# Mutating a minibinder against a Cytophagales lipopolysaccharide-assembly protein

Target, the lipopolysaccharide-assembly protein: MKSRSKNRFFYPVNKKWHSLSKYLVYSLLWSTLVIGLNSCLFSYSFSGASIPADVKTLFVDNFQNNATLGPANLGQDFTDRLREYYQQNSSLNLVDGNGDWSLRGNITSYTVAPIALTAQSQAASNRLTIAVSVTFESKQDDAKNFTQTFSQFADFPQTQTLAQAEPERIPEIFEKLLLDIFNKTAANW

Starting binder, 65 residues in three helices: SEEEEDEEKRELLDELGKYREKELKKQGDFEQLKLLKEYTEEKKKNIKNYSIQQILQQIKQYKSQ

In silico complex, binder last:
Amino acid sequence: MKSRSKNRFFYPVNKKWHSLSKYLVYSLLWSTLVIGLNSCLFSYSFSGASIPADVKTLFVDNFQNNATLGPANLGQDFTDRLREYYQQNSSLNLVDGNGDWSLRGNITSYTVAPIALTAQSQAASNRLTIAVSVTFESKQDDAKNFTQTFSQFADFPQTQTLAQAEPERIPEIFEKLLLDIFNKTAANW
Amino acid sequence: SEEEEDEEKRELLDELGKYREKELKKQGDFEQLKLLKEYTEEKKKNIKNYSIQQILQQIKQYKSQ
Repeated sequence: MKSRSKNRFFYPVNKKWHSLSKYLVYSLLWSTLVIGLNSCLFSYSFSGASIPADVKTLFVDNFQNNATLGPANLGQDFTDRLREYYQQNSSLNLVDGNGDWSLRGNITSYTVAPIALTAQSQAASNRLTIAVSVTFESKQDDAKNFTQTFSQFADFPQTQTLAQAEPERIPEIFEKLLLDIFNKTAANW
Repeated sequence: SEEEEDEEKRELLDELGKYREKELKKQGDFEQLKLLKEYTEEKKKNIKNYSIQQILQQIKQYKSQ
């Protein structure tokens, strides 16, 4: 008298659930991967200069040489190089006034001084120093406005006169000044 | 003529040197004052590198004072 074998608890639901759950998990993982890739692209707008997106135009006024010495074209040469530097290193468009940014100023110092002799009686060098007063104005954020003097130098051997050193030393000094000005204006946003 | 133009440039550079001397004395900048004569003479040696207009522009700064 053997009577009670009940062998009927087969559930096809497990296989359907497992297969459907797997696809849902994969779909979710792919969706989060795609969303994550898009988020990374937002971080790429920095290239060493952080100029605000609403700044499009730059006015660079003429910088006069107010120092006593220097070549006749010193002010114009600096002005041209400053304009060119911003054209090459930013997306700003130069305008003749009322720019989003403005740079004004003048060359305030053009001086030569000897550097001390070494203990080995080596020939002393001379130092040419150029200083420029720069006034920066932003229409978008006047808290960023400044007036500051930037100063840079280059050395030349005492076997050269100042007039002989100028063609090489002036461009060298200007490159340093342009970098300092650009970093002050474009690196603090 | 080229020779007359060069002589006019030399005269203008000497005039500029006088204005620079006066200004450096006023400022008390004796380091630059010591260099001024040599600087002016070197510019005169290379006279072909300068225009009359460039020299006059530098002098104009002093005449407007």

The site comprises the target's loop from Gln64 to Asn73, strand residues around Val112, and Thr161 with the following helix, which carries Glu166. All structures and effects here come from computation, not experiment.

Each round mutates the parent sequence, meaning the best binder so far.

## Contacts with the target's loop and helix

Round 1 makes Q61K in helix 3, where Gln61 hydrogen-bonds to the backbone of target Asn65. Does it make predicted binding less effective?

Result: Yes, less effective. No reliable binding position emerges, so new contacts cannot be assigned. A neutral amide may suit this backbone better than a long, charged lysine.

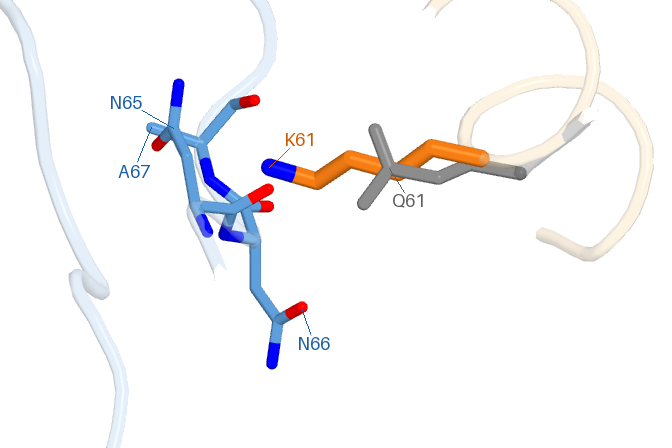
Q61K overlaid on the parent pose near target Asn65, Asn66 and Ala67, with the old side chain gray, the new orange and target residues blue. Only one of the repeated predictions is pictured each time, with dashes for its possible hydrogen bonds; the text goes by what most predictions agree on, which may be fewer bonds.

Round 2 makes R20K/Y39F. Binder Arg20, in helix 1, hydrogen-bonds to the backbone of target Thr68 and Gly70. Binder Tyr39, in helix 2, lies against target Leu69, Leu162 and Ala163 and hydrogen-bonds to Glu166 and the Gly70 backbone. Is predicted binding enhanced?

Result: No, greatly diminished, with the binder's placement uncertain. Losing the guanidinium and hydroxyl probably costs hydrogen bonds, but neither mutation is isolated.

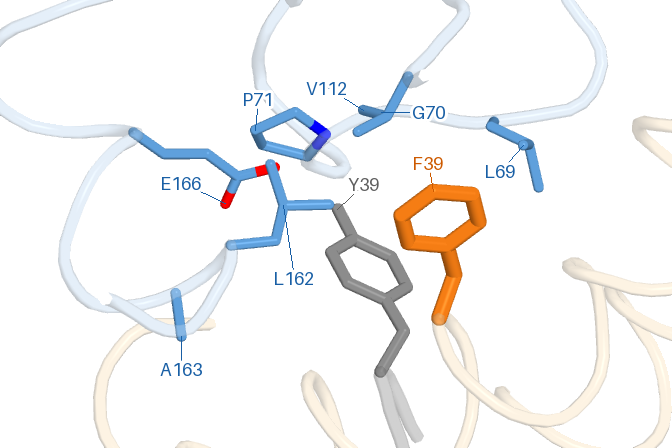
Y39F among target Leu69, Gly70, Leu162 and Glu166.

Round 3 makes E38Y in helix 2, where Glu38 rests against target Thr161. Where does its predicted binding stand relative to the parent sequence?

Result: Far behind, with no dependable docking. An aromatic ring may be too bulky here.

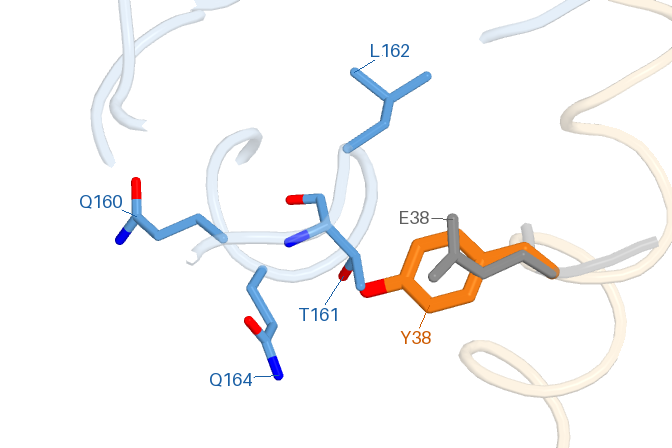
E38Y overlaid on the parent pose near target Gln160, Thr161 and Leu162.

Round 4 makes R20F/E42Q. Binder Arg20 bonds to the target loop's backbone, while Glu42, in helix 2, touches target Thr161 and Ala163. Does the pair make modelled binding less effective?

Result: Yes, far less effective, and the complex is poorly defined. Phenylalanine cannot supply arginine's hydrogen bonds, though E42Q may also contribute.

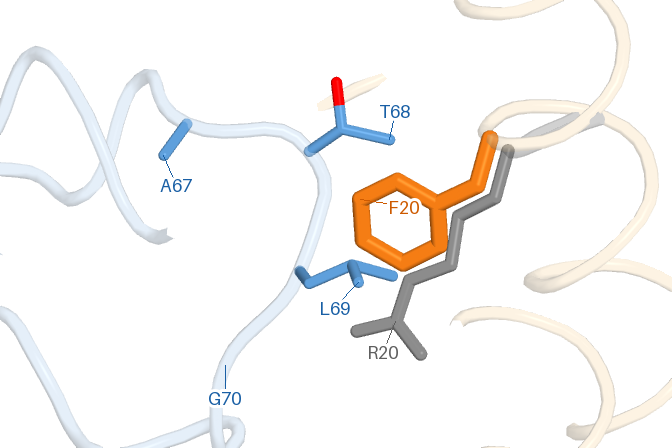
R20F overlaid on the parent pose beside target Thr68, Leu69 and Gly70.

Round 5 makes E42H alone, replacing the glutamate beside target Thr161 and Ala163. Is predicted binding enhanced?

Result: No, sharply diminished, without a trustworthy placement. Glutamate's charge may suit the start of the target helix, a setting that generally favors acidic groups.

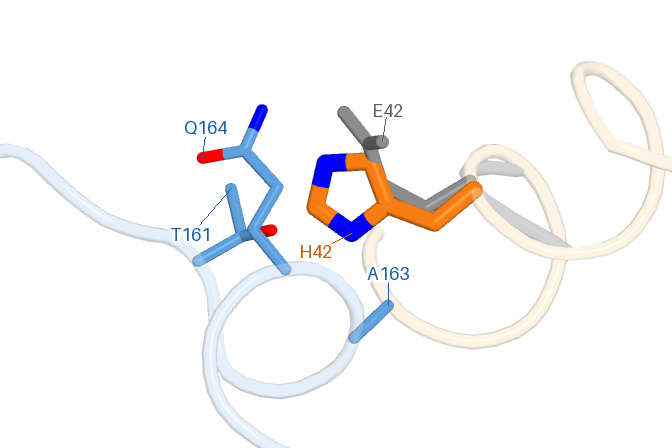
E42H overlaid on the parent pose near target Thr161, Ala163 and Gln164.

Round 6 makes R20T, replacing the arginine that lies along target Thr68 and Leu69 and bonds to their loop. How does its predicted binding compare with the parent sequence?

Result: It falls behind, and its contacts are uncertain. Threonine is probably too short to reach the backbone as arginine does.

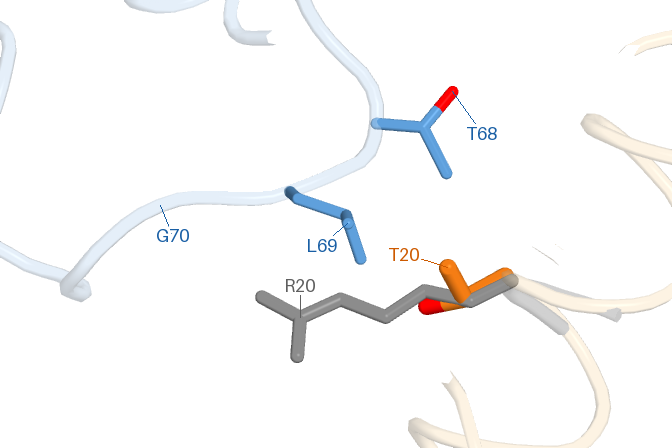
R20T overlaid on the parent pose beside target Thr68, Leu69 and Gly70.

Round 7 makes Y39R, replacing the tyrosine that links target Gly70 and Glu166. Is the binder predicted to be less effective?

Result: Yes, less effective, with no convincing arrangement of the two proteins. Arginine could in principle pair with target Glu166, but it likely fits the neighboring leucines less well than a ring.

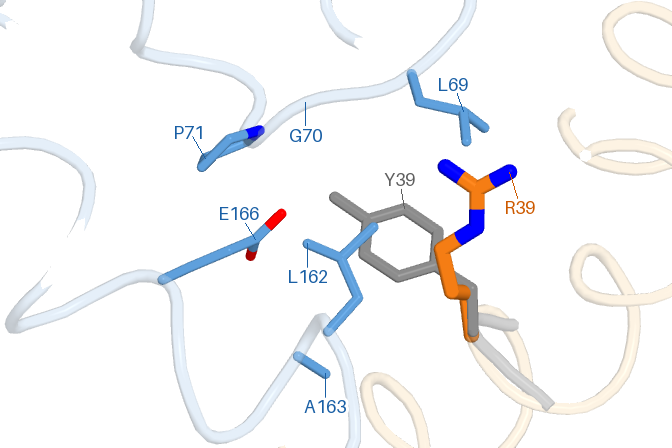
Y39R overlaid on the parent pose among target Leu69, Leu162 and Glu166.

## Binder helices 2 and 3

Round 8 makes E38T/Q54D. Binder Glu38 touches target Thr161, and Gln54, in helix 3, touches target Ala72. Is predicted binding enhanced?

Result: Yes, enhanced, and both mutations are carried forward. Binder Thr38 has no lasting target contact, Asp54 meets target Ala72 and Asn73, and binder Gln61 gains a hydrogen bond to target Asn66. Broader contact with the loop may explain the gain, but neither mutation can be credited alone.

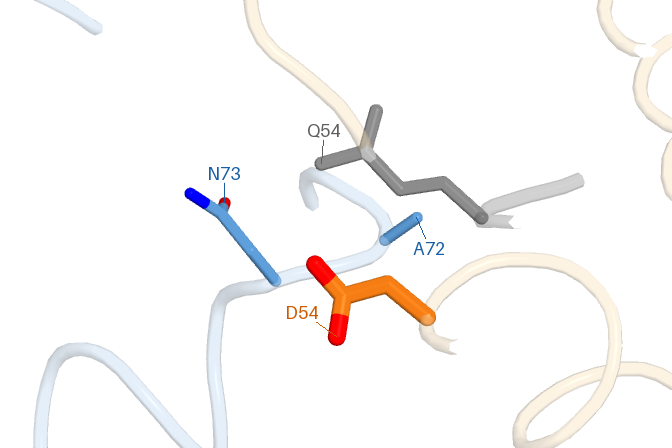
Q54D beside target Ala72 and Asn73.

Round 9 makes Y39F/I55V. Binder Tyr39 bridges the target's loop and helix, while Ile55, in helix 3, only grazes target Ala72. Where does predicted binding stand against the new parent sequence?

Result: Far behind, with no reliable placement. The missing hydroxyl is the likelier cause, given its bonds to target Gly70 and Glu166, although Y39F again comes with another mutation.

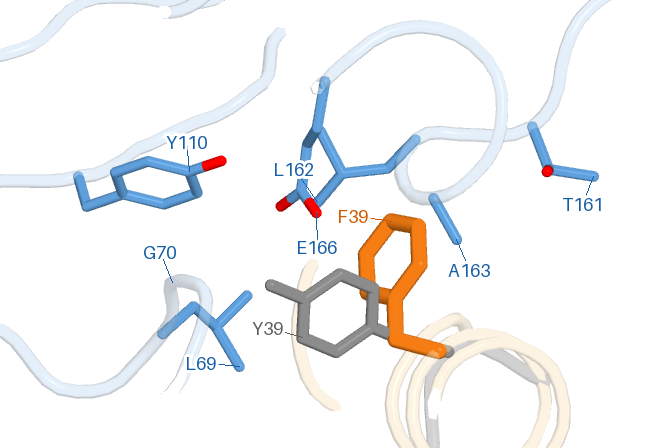
Y39F overlaid on the parent pose among target Leu69, Gly70 and Glu166.

Round 10 makes Y39N, replacing the ring that sits against target Leu69, Leu162 and Ala163. Does it make predicted binding less effective?

Result: Yes, far less effective, and no contacts can be trusted. Asparagine can hydrogen-bond, but probably lacks the reach and surface to span loop and helix.

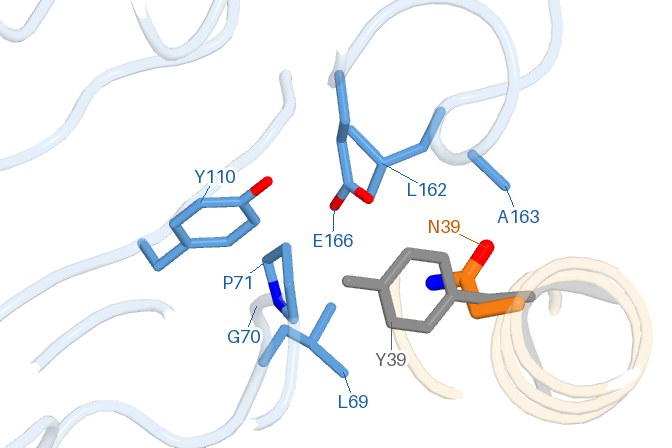
Y39N overlaid on the parent pose among target Gly70, Leu162 and Glu166.

Round 11 makes Y62V in helix 3, where Tyr62 only brushes target Ala67 and Thr68. Is modelled binding enhanced?

Result: Yes, greatly enhanced, and Y62V joins the parent sequence. Val62 itself merely skims target Thr68. Elsewhere, binder Gln27 gains a hydrogen bond to target Thr68, binder Gln58 gains one to the target's Gly70 backbone, and binder Thr38 meets target Thr161. Contacts from binder Tyr39, Glu42 and Asp54 are partly lost. Removing a bulky ring may let the binder settle better against the loop.

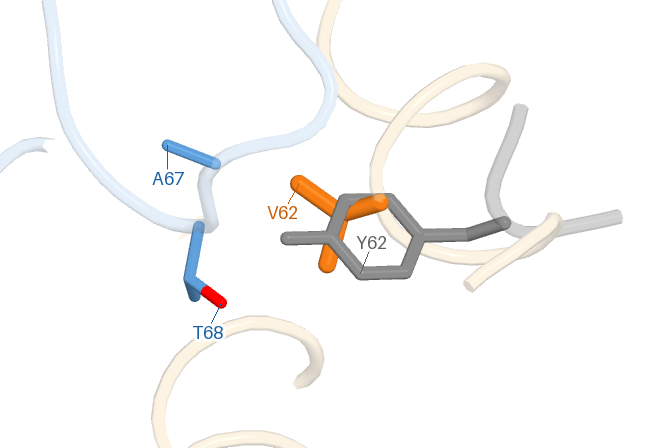
Y62V beside target Ala67 and Thr68.

## Around target Thr68 and Val112

Round 12 makes R20M, replacing the arginine bonded to the backbone of target Thr68 and Gly70. Where does predicted binding stand relative to the parent sequence?

Result: Far behind. Methionine still lies against target Thr68 and Leu69 but makes no hydrogen bonds. Binder Lys43 loses its salt bridge to target Glu166, and binder Asp54 leaves target Ala72, whose backbone now bonds to binder Gln58. Packing alone appears insufficient at position 20.

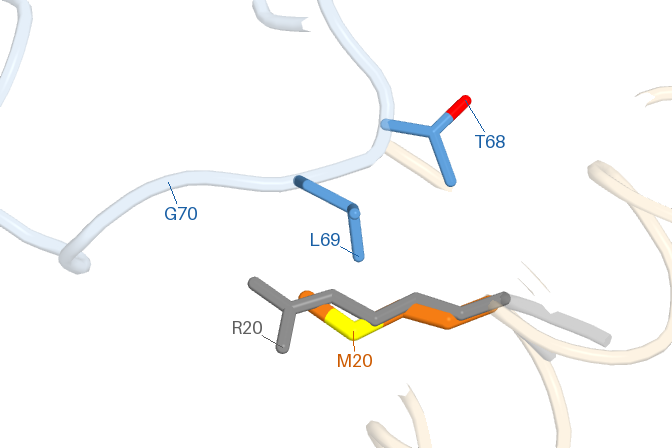
R20M beside target Thr68, Leu69 and Gly70.

Round 13 makes L35Y/E42Q in helix 2. Binder Leu35 touches target Val112, and binder Glu42 touches target Thr161 and Ala163. Does the pair make predicted binding less effective?

Result: Yes, far less effective. Tyr35 keeps target Val112 and adds a hydrogen bond to target Asn126, and binder Tyr39 regains packing against target Gly70. Gln42 retains only target Ala163. Losing glutamate may outweigh the added contacts, though the larger residue at 35 could also be responsible.

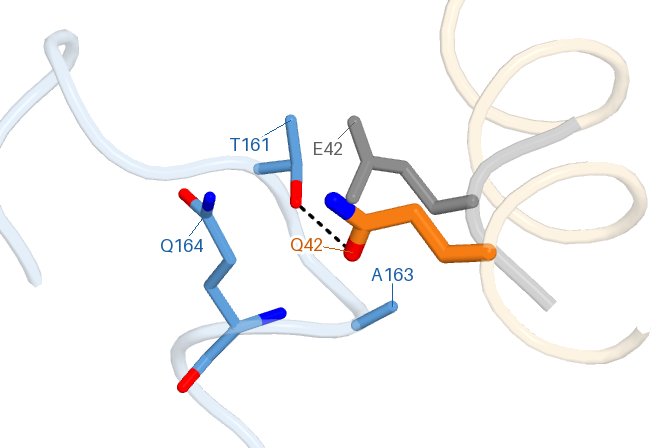
E42Q near target Thr161, Ala163 and Gln164.

## Around target Asn65 and Thr161

Round 14 makes I47A/Q61N. Binder Ile47, in helix 2, has no persistent target contact, while Gln61 now bonds to the backbone of target Asn65 and Ala67. Is predicted binding enhanced?

Result: Yes, enhanced, and both mutations are kept. Ala47 likewise lacks a stable contact, while Asn61 hydrogen-bonds to target Gln64 and the Asn65 backbone. Binder Glu42 bonds to target Thr161 and binder Tyr50 meets target Pro71, but the contacts gained in round 11 disappear. The shorter amide may fit the loop better, although its effect cannot be separated from I47A.

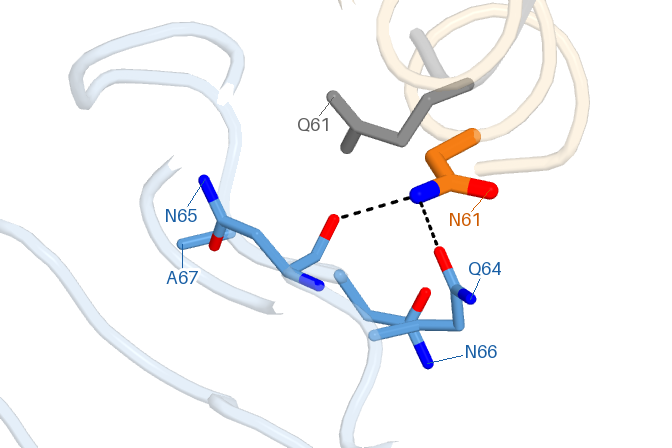
Q61N beside target Gln64, Asn65, Asn66 and Ala67.

Round 15 makes E42L/N61D. Binder Glu42 hydrogen-bonds to target Thr161, and binder Asn61 to target Gln64 and Asn65. How does predicted binding compare with the parent sequence?

Result: It falls far behind, with no credible docking. Leucine's side chain cannot hydrogen-bond and aspartate lacks the amide's donor, so either change could be costly.

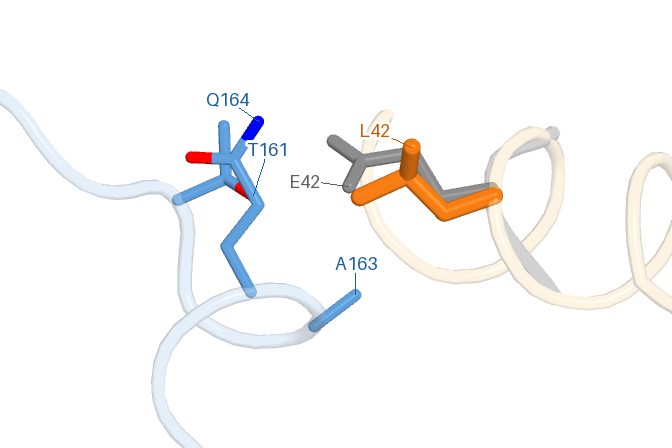
E42L overlaid on the parent pose near target Thr161 and Ala163.

Round 16 makes E42F/V62Y. Binder Glu42 contacts target Thr161 and Ala163, while binder Val62 lightly touches target Ala67 and Thr68. Is the binder predicted to be less effective?

Result: Yes, far less effective, and its position is uncertain. Losing glutamate and restoring the bulky tyrosine may both hurt, consistent with rounds 5 and 11.

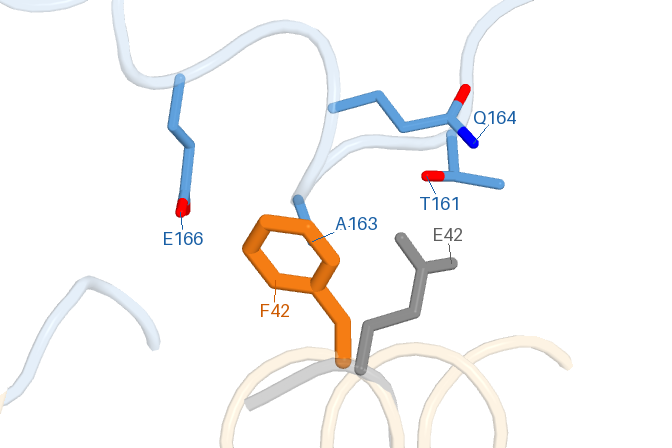
E42F overlaid on the parent pose near target Thr161, Ala163 and Glu166.

## The whole interface

The best design carries E38T/I47A/Q54D/Q61N/Y62V and is predicted to bind far better than the start, with a confidently modelled interface.

Its sequence: SEEEEDEEKRELLDELGKYREKELKKQGDFEQLKLLKTYTEEKKKNAKNYSIQDILQQIKNVKSQ

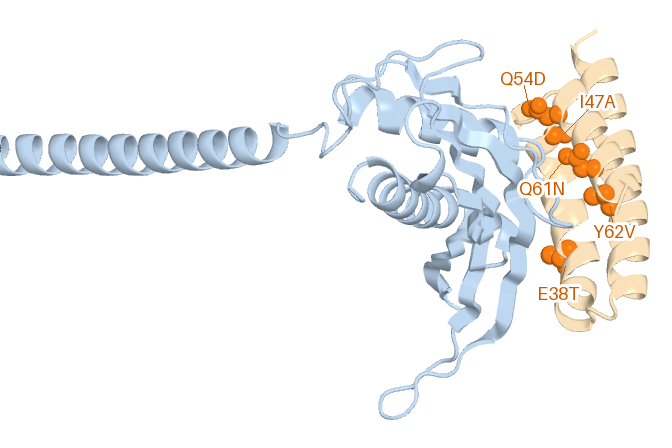
The final complex, with the target pale blue, the binder pale orange and side chains that differ from the start as orange spheres.

The predictions favor a binder that hydrogen-bonds to the target loop's backbone while holding the nearby helix. Binder Arg20 supplies a long donor for target Thr68 and Gly70, binder Tyr39 a ring and hydroxyl between loop and helix, and binder Glu42 an acidic partner for target Thr161. Every variant replacing one of these fares worse. Binder Gln32 and Lys43 also engage target Val112 and Glu166, respectively, though neither is tested.

Along binder helix 3, the predictions favor valine over tyrosine at 62 and, on evidence from paired mutations, aspartate at 54 and a short neutral amide at 61. They disfavor tyrosine at 38, lysine at 61, and exchanging the central hydrogen-bonding groups for purely hydrophobic ones.